Review of nanobody designs against a putative quinol monooxygenase

The target was a putative quinol monooxygenase from Rhizobium, possibly a single domain of it.

Target sequence: MVRLKIHPGKLDEFKRIAADSIRVAREKDTGTIRYDIFLNDNETEAVVYEEFANPAARLEHLANLDGNVAGMLAIVDMQAVVSF

Starting nanobody, numbered sequentially like the target: EVQLVESGGGLVQAGGSLRLSCAASGFSISNSLLYWYRQAPGKEREWVAAIMLGGSTYYADSVKGRFTISRDNSKNTVYLQMNSLKPEDTAVYYCNVLHLDSQANLQPYWGQGTQVTVSS

Predicted starting complex, target first:
């Protein structure tokens, strides 16, 4: 699970990139088990629920998103992630 | 111990150039997404440039054609070459590294920043 704080004024850009990223993951990823993005009630933070079959699947996912990851991470602050 | 140390900032005349460095220790930048941000006094931090894992580079519109992000994996260092500097580029510049750990999670690290001042 990844927590993101959306930069002020960037919500519409975030939603556009998030929607496109979900579509790309659905269409191109081969090892992604889950890739879901949820906003809090105030639409100031997002939670990304992601699950991959293995570390190589995460690398494939990042490569498939490429510019979408670059654009998303430019407009959010990412919290540290705890892996299980 | 993970550290990011920025250097190369300073005072420069408009139209001049600077090269910023961000030296990483405690992890390899070859498995990382590499970002530069800047923050002017009283303003929100803004993104400047990025290198993705595959080597693709991206830039904010305000710096395209003037700034170049690069890396040297052998020195574990990220660079920002800044040309044609303008007074509007005055800010503290931060490197941000999103390291892909052995569990395939991105771990964010920030440097302490280096001041760039562009005089008119």
């Amino acid at each position: 699970m990844v927590r993101l704080k959306i930069h002020p004024g960037k919500l519409d850009e975030f939603k556009r990139i998030a929607a496109d990223s979900i579509r790309v993951a659905r269409e191109k990823d081969t090892g992604t088990i889950r890739y879901d993005i949820f906003l809090n009630d105030n639409e100031t933070e997002a939670v990304v629920y992601e699950e991959f079959a293995n570390p190589a699947a995460r690398l494939e996912h990042l490569a498939n998103l490429d510019g979408n990851v670059a654009g998303m991470l430019a407009i959010v602050d990412m919290q540290a992630v705890v892996s299980f | 111990e993970v550290q990011l140390v920025e250097s190369g900032g300073g005072l420069v005349q408009a139209g001049g150039s600077l090269r910023l460095s961000c030296a990483a220790s405690g992890f390899s930048i070859s498995n990382s997404l590499l970002y530069w941000y800047r923050q002017a006094p009283g303003k929100e931090r803004e993104w400047v440039a990025a290198i993705m894992l595959g080597g693709s580079t991206y830039y904010a519109d305000s710096v395209k054609g003037r700034f170049t992000i690069s890396r040297d994996n052998s020195k574990n260092t990220v660079y920002l070459q800044m040309n044609s500097l303008k007074p509007e580029d005055t800010a503290v510049y931060y490197c941000n590294v999103l390291h892909l750990d052995s569990q395939a999670n991105l771990q964010p690290y920030w440097g302490q920043g280096t001041q760039v001042t562009v005089s008119s």

All structures and outcomes described here are a model's predictions, and none was verified by measurement.

Trial 1 changed the binder's L53→F in CDR2 and L98→I in CDR3, where the leucines rested on target L62 and L73, respectively. Predicted engagement with the target faded, and the starting design remained the incumbent. F53 still reached L62, but I98 only grazed L73. Branching nearer the backbone may have shortened its reach, though the phenylalanine could also have been responsible.

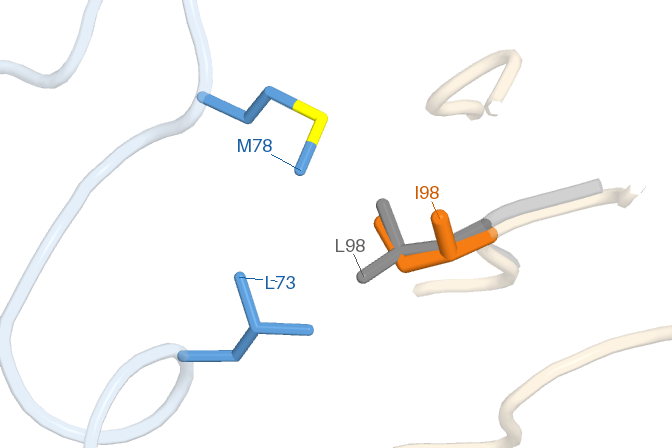
L98→I beside target L73 and M78, with the old side chain gray, the new one orange and target residues blue. Each close-up shows one of several predicted models, with close polar atoms joined by dashes; a bond that most other predictions lack is treated as absent in the text.

Trial 2 made M52→L alone, at a CDR2 methionine lying across target D66, V69 and A70. This mutation tended to worsen modelled binding severely. The variant could not be placed reliably on the target. Since leucine is also hydrophobic, the site probably depended on methionine's longer, unbranched shape.

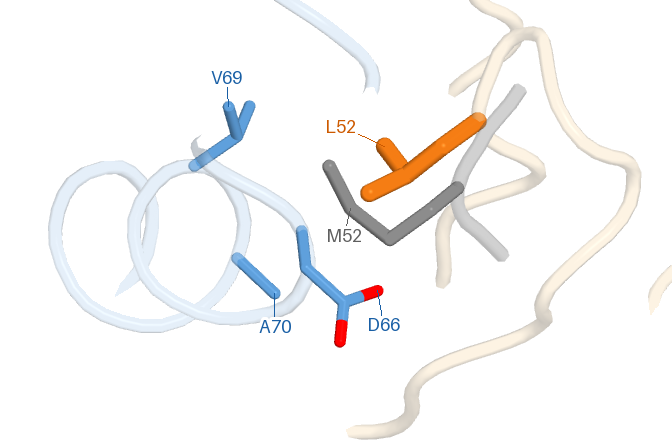
M52→L with target D66, V69 and A70.

Trial 3 combined L100→F and P108→E in CDR3, replacing residues that touched target L59 and M78, respectively. Predicted binding became far worse. No dependable pose emerged, so the cost of a bulky ring could not be separated from that of an acid beside a hydrophobic residue.

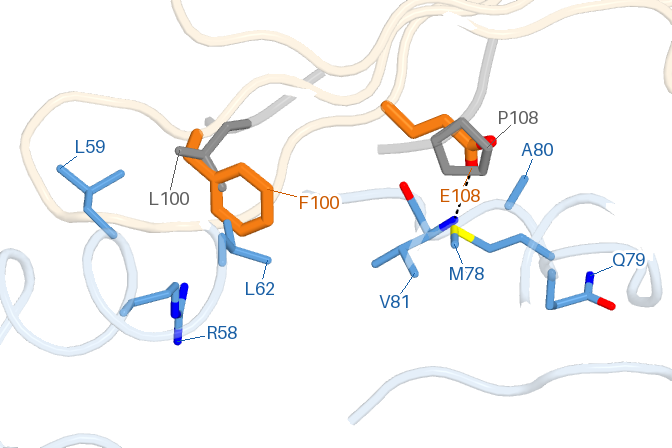
P108→E and L100→F with target R58, L59, L62 and M78 to V81.

Trial 4 paired Y35→N in CDR1 with P108→R. The tyrosine had leaned on target L73 and hydrogen-bonded to the backbone of A70, while the proline met M78. Engagement likely intensified in the model, and this variant became the incumbent.

R108 lay along target M78 and Q79 and hydrogen-bonded to their backbone, while N35 only brushed L73. Binder L33 now reached target V69, and framework W47 reached A70 and L73. In exchange, binder Y37 and L98 lost target L73, and binder R45 lost its salt bridge to D77. Removing the tyrosine may have let the helix settle closer to W47, but neither mutation was tested alone.

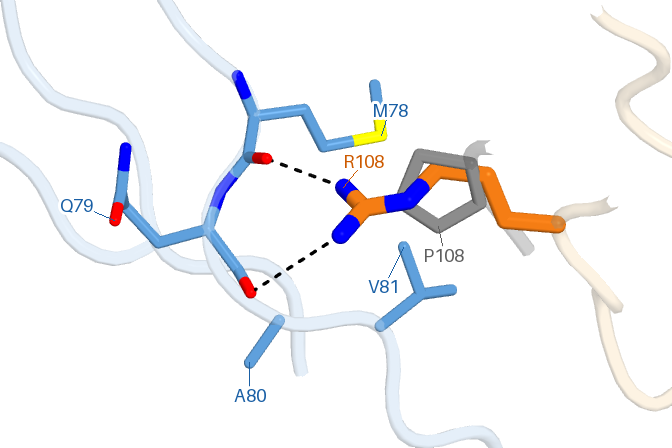
P108→R with target M78, Q79, A80 and V81.

Trial 5 introduced L53→G and L98→M, at leucines then touching target L62 and M78, respectively. The pair was predicted to weaken binding sharply. The model found no convincing arrangement for the complex. Glycine removed a hydrophobic contact and may have loosened CDR2, while the methionine's share was unknown.

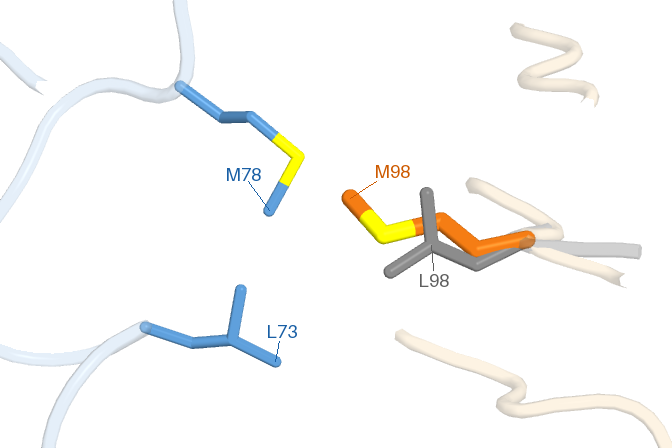
L98→M with target L73 and M78, the variant laid onto the earlier design's pose.

Trial 6 made S102→G and L106→T in CDR3. The serine had skimmed target P55, and the leucine sat against V81. Computed binding was much worse. G102 remained marginal, T106 kept V81 and added a hydrogen bond to target R58, and binder L98 lost M78. The new bond may have been poor compensation for a smaller hydrophobic side chain or a more flexible loop.

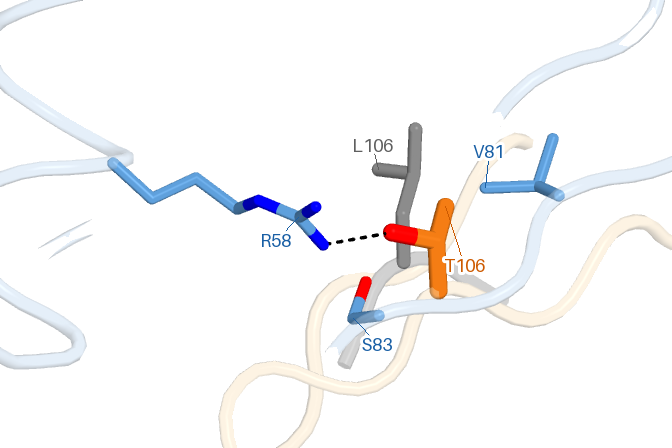
L106→T with target R58, V81 and S83.

Trial 7 tested N35→V and R108→V. The asparagine had scarcely met target L73, whereas the arginine bonded to the backbone of M78 and Q79. Predicted engagement faded steeply. V35 stayed at the edge of L73, and V108 made no lasting contact. Binder L33 lost target V69, W47 lost A70, and Y58 lost a hydrogen bond to the backbone of G67. Valine was perhaps too short to reach from position 108, although the change at 35 may have contributed.

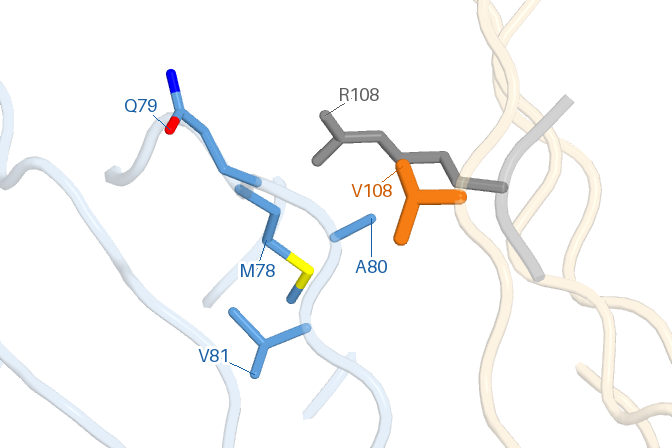
R108→V with target M78, Q79, A80 and V81.

Trial 8 changed only R108→Q, at the same arginine lying along target M78 and Q79. Glutamine tended to improve modelled binding and was carried into a new incumbent. It retained just the hydrogen bond to the M78 backbone. The contacts did not explain the gain, but evidently neither the positive charge nor the reach to Q79 was required.

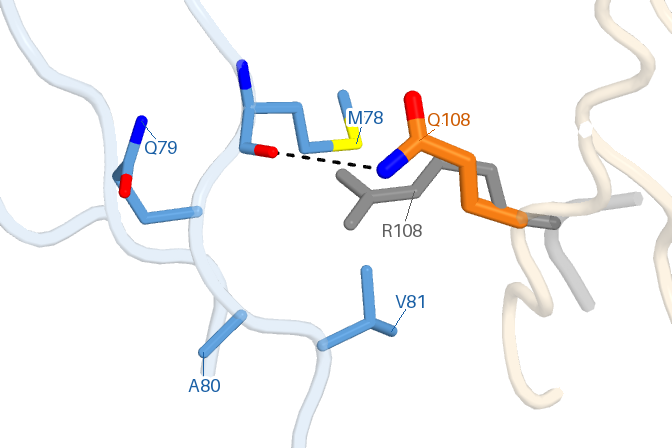
R108→Q with target M78, Q79, A80 and V81.

Trial 9 brought in N31→W in CDR1 and L106→F. The asparagine had only glanced off target L59, and the leucine now lightly touched R58 and V81. Predicted binding worsened. W31 settled on L59 and F106 on R58, L62 and V81, but binder L100 lost target R58 and L59, and L33 lost V69. The rings seemed to displace existing contacts as they made their own.

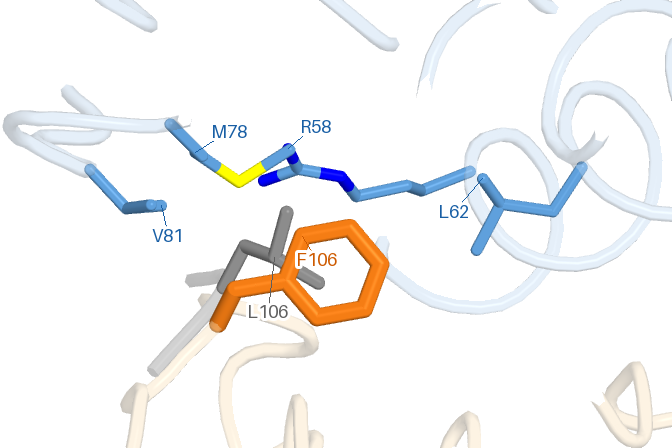
L106→F with target R58, L62, M78 and V81.

Trial 10 combined N35→T, at the fringe of target L73, with L53→A, where leucine covered L59 and L62. Engagement was expected to fall off markedly. T35 remained peripheral, and A53 had no stable contact. Binder N31 picked up target L59, S56 bonded to D66, and L33 moved from V69 to L73. These shifts apparently could not replace the leucine's hydrophobic cover, though the threonine's effect was not isolated.

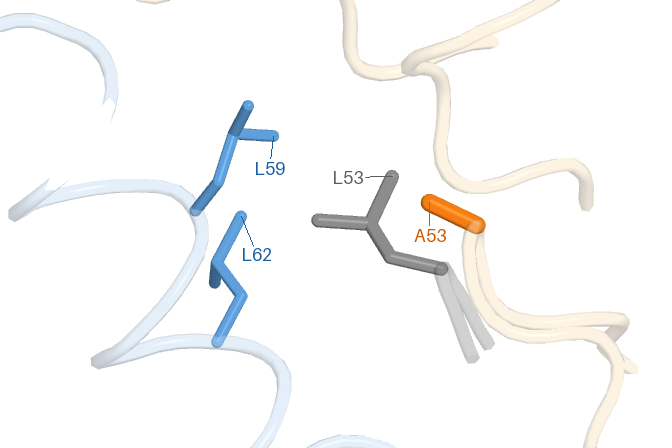
L53→A with target L59 and L62.

Trial 11 made L33→G and L53→G, replacing a CDR1 leucine on target V69 and the CDR2 leucine on L59 and L62. Together they greatly worsened modelled binding. No trustworthy pose was obtained. Stripping both side chains probably left the hydrophobic face of the helices uncovered and made the loops more mobile.

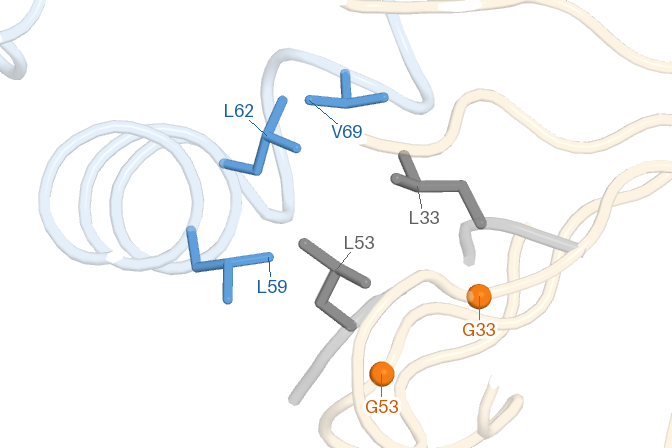
L53→G and L33→G with target L59, L62 and V69.

Trial 12 paired A104→V with Q107→G in CDR3. The alanine nestled against target P55 and R58, with its backbone hydrogen-bonded to R58, while the glutamine had no persistent contact. Predicted binding deteriorated badly. V104 kept the same interactions and G107 added none, so the contacts offered no explanation. Crowding at 104 or a looser loop was possible.

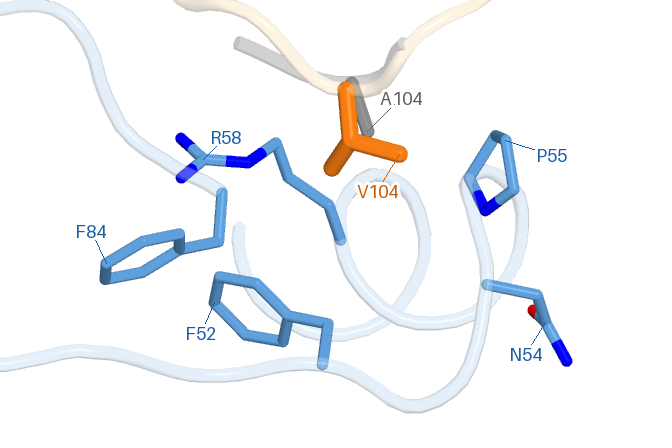
A104→V with target F52, N54, P55, R58 and F84.

Trial 13 introduced G54→R in CDR2 and L106→M. The glycine had made no consistent contact, and the leucine just brushed target R58 and V81. Predicted engagement strengthened, and both mutations passed into the incumbent. R54 lay against target A63 and M106 reached L62, although binder L100 lost R58. Long, flexible side chains may have extended coverage of the helix without crowding it, but the credit could not be divided.

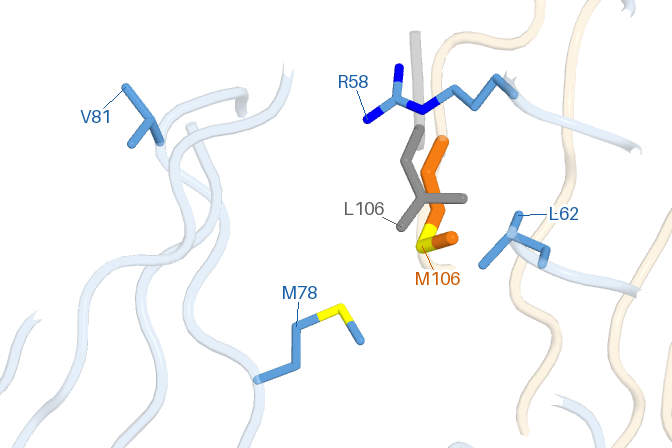
L106→M with target R58, L62, M78 and V81.

Trial 14 tested L33→R, at the leucine on target V69, with Q103→M, at a CDR3 glutamine that grazed P55. The combination tended to make modelled binding far poorer. R33 formed a salt bridge with target D66, touched L62 and V69, and bonded to the L62 backbone, while M103 found no regular partner. Binder Y58 lost D66, L98 lost L73, and binder E44 came close to the like-charged target D77. The arginine may have competed with Y58 for the aspartate.

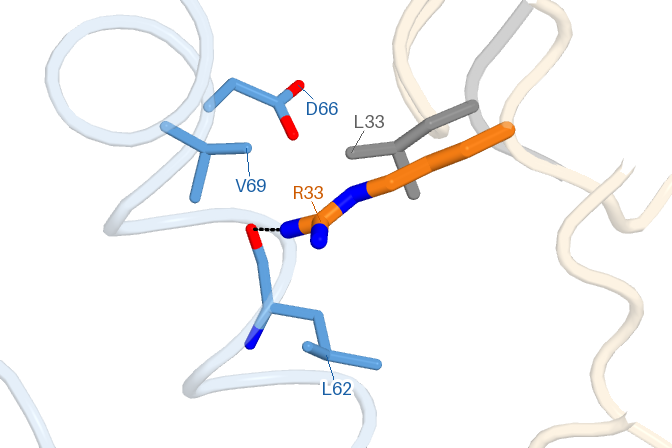
L33→R with target L62, D66 and V69.

Trial 15 made L98→I and Q108→L. The leucine had bridged target L73 and M78, and the glutamine by then only skimmed M78. Predicted binding held about level, so the incumbent stayed. I98 kept only L73, while L108 took up M78. One hydrophobic contact may have substituted for the other, suggesting that position 108 need not be polar.

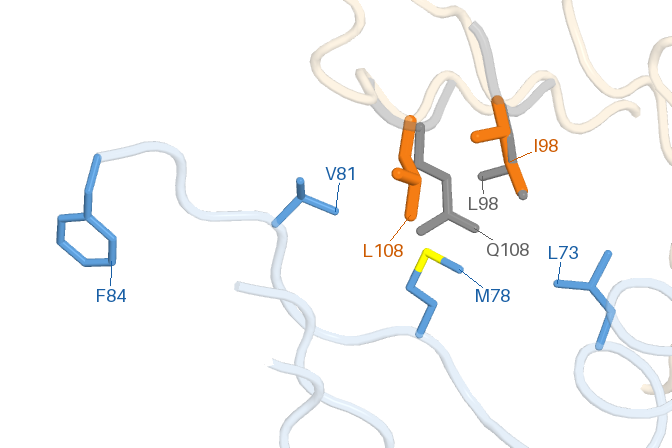
L98→I and Q108→L with target L73, M78, V81 and F84.

Trial 16 coupled L98→I, again at the bridge between target L73 and M78, with M106→W, where methionine met L62. Engagement likely faded in the model. I98 kept only M78. W106 hydrogen-bonded to target E50 and spread over R58, L62 and V81, but binder A104 lost its packing against R58, L100 lost L62, and L33 lost V69, despite some new contacts nearby. As with phenylalanine, a ring at 106 may have unsettled its neighbours, though the isoleucine could share the blame.

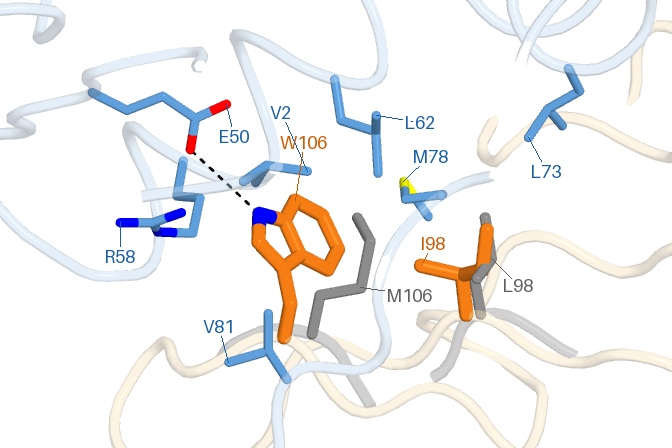
M106→W and L98→I with target E50, R58, L62, L73, M78 and V81.

Trial 17 combined Y58→V in the binder's CDR2 with Q107→L. The tyrosine had lain over target D66, G67 and A70, hydrogen-bonding to D66 and the G67 backbone, whereas the glutamine had no settled partner. The pair was predicted to reduce binding drastically. V58 retained only A70, and L107 gained nothing. Despite new contacts elsewhere, binder L33 lost target V69 and L98 lost L73. Losing the tyrosine's ring and hydroxyl was the likelier cause.

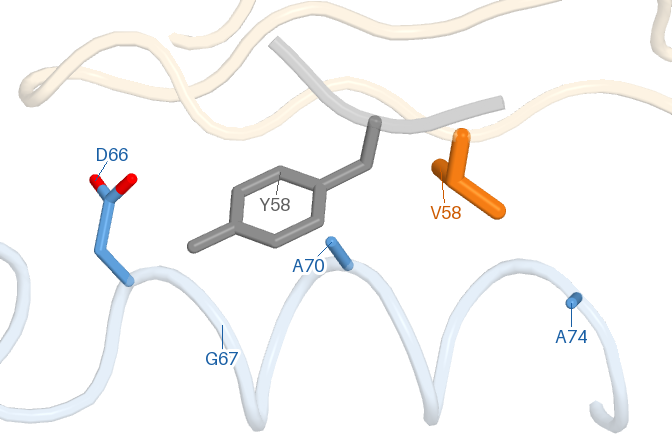
Binder Y58→V with target D66, G67, A70 and A74.

Trial 18 changed the binder's R54→N and Y58→R, replacing the arginine on target A63 and the tyrosine over D66, G67 and A70. Computed binding fell a long way. N54 hydrogen-bonded to D66, and the new arginine formed a salt bridge to it while keeping A70. However, the pose shifted, and binder L33 and L98 again lost target V69 and L73. Pairing with the aspartate's charge seemed no substitute for the tyrosine's fit.

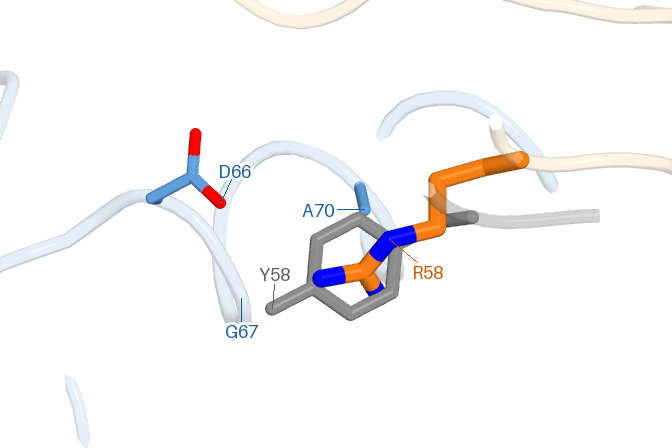
Binder Y58→R with target D66, G67 and A70.

Trial 19 made S56→P and Y58→W in CDR2. The serine had been at the margin of target D66, beside the tyrosine on D66, G67 and A70. Predicted engagement dropped heavily. P56 pressed against D66, and W58 kept the tyrosine's packing and its bond to D66, but not the bond to the G67 backbone. Binder M52 lost target A70 and L98 lost L73, while contacts grew around target R58 and L59. The larger ring or the rigid proline may have tilted the binder.

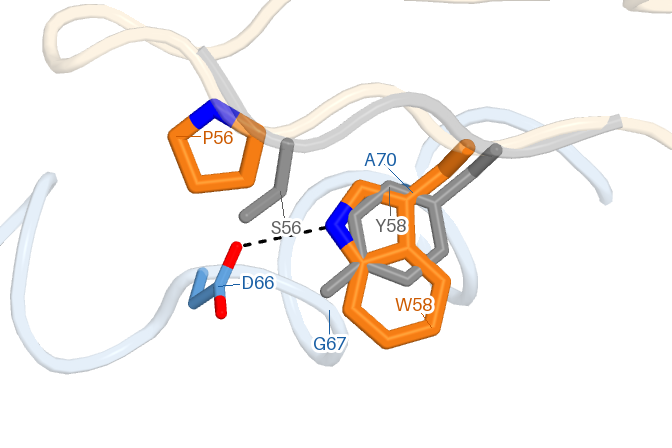
Binder Y58→W and S56→P with target D66, G67 and A70.

The best design overall came from trial 13 and carried Y35→N, G54→R, L106→M and P108→Q. Its interface was modelled with confidence, and its predicted binding was far better than that of the starting design.

Final sequence: EVQLVESGGGLVQAGGSLRLSCAASGFSISNSLLNWYRQAPGKEREWVAAIMLRGSTYYADSVKGRFTISRDNSKNTVYLQMNSLKPEDTAVYYCNVLHLDSQANMQQYWGQGTQVTVSS

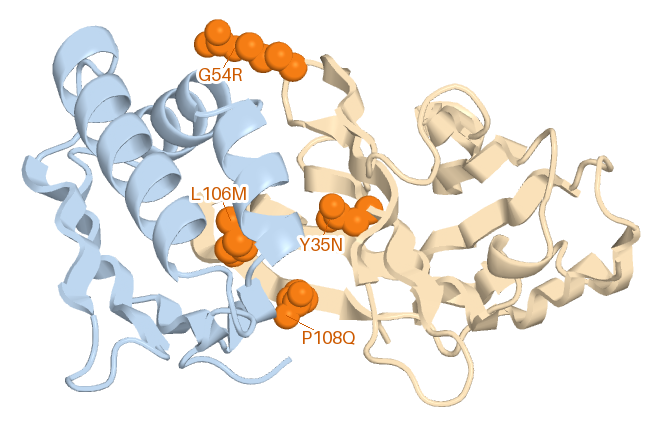
The final complex, with the target pale blue, the binder pale orange and side chains that differ from the start shown as orange spheres.

The predictions favored well-fitted hydrophobic cover of the target's helical surface from P55 to A74, extending to M78 on a strand. On the binder, that meant methionine at 52 over target D66, V69 and A70, and tyrosine at 58 bonding to D66 and the G67 backbone. Leucines at 33, 53, 98 and 100 covered target V69, L62, L73, M78 and L59, with framework W47 over A70, L73 and A74. A small alanine at 104 sat against target P55 and R58. The preferred designs also had asparagine at 35, flexible arginine at 54 and methionine at 106, and glutamine at 108, which was favored over arginine.

The predictions disfavored leucine at 52, shrinking the leucines at 33, 53 or 106, replacing the tyrosine at 58, and adding aromatic bulk or glycine to CDR3. Variants with a new salt bridge to target D66 also fared poorly. Only M52→L and R108→Q were tested singly, so the other preferences rest on paired mutations. Across those, a new contact was seldom worth disturbing the fit already in place.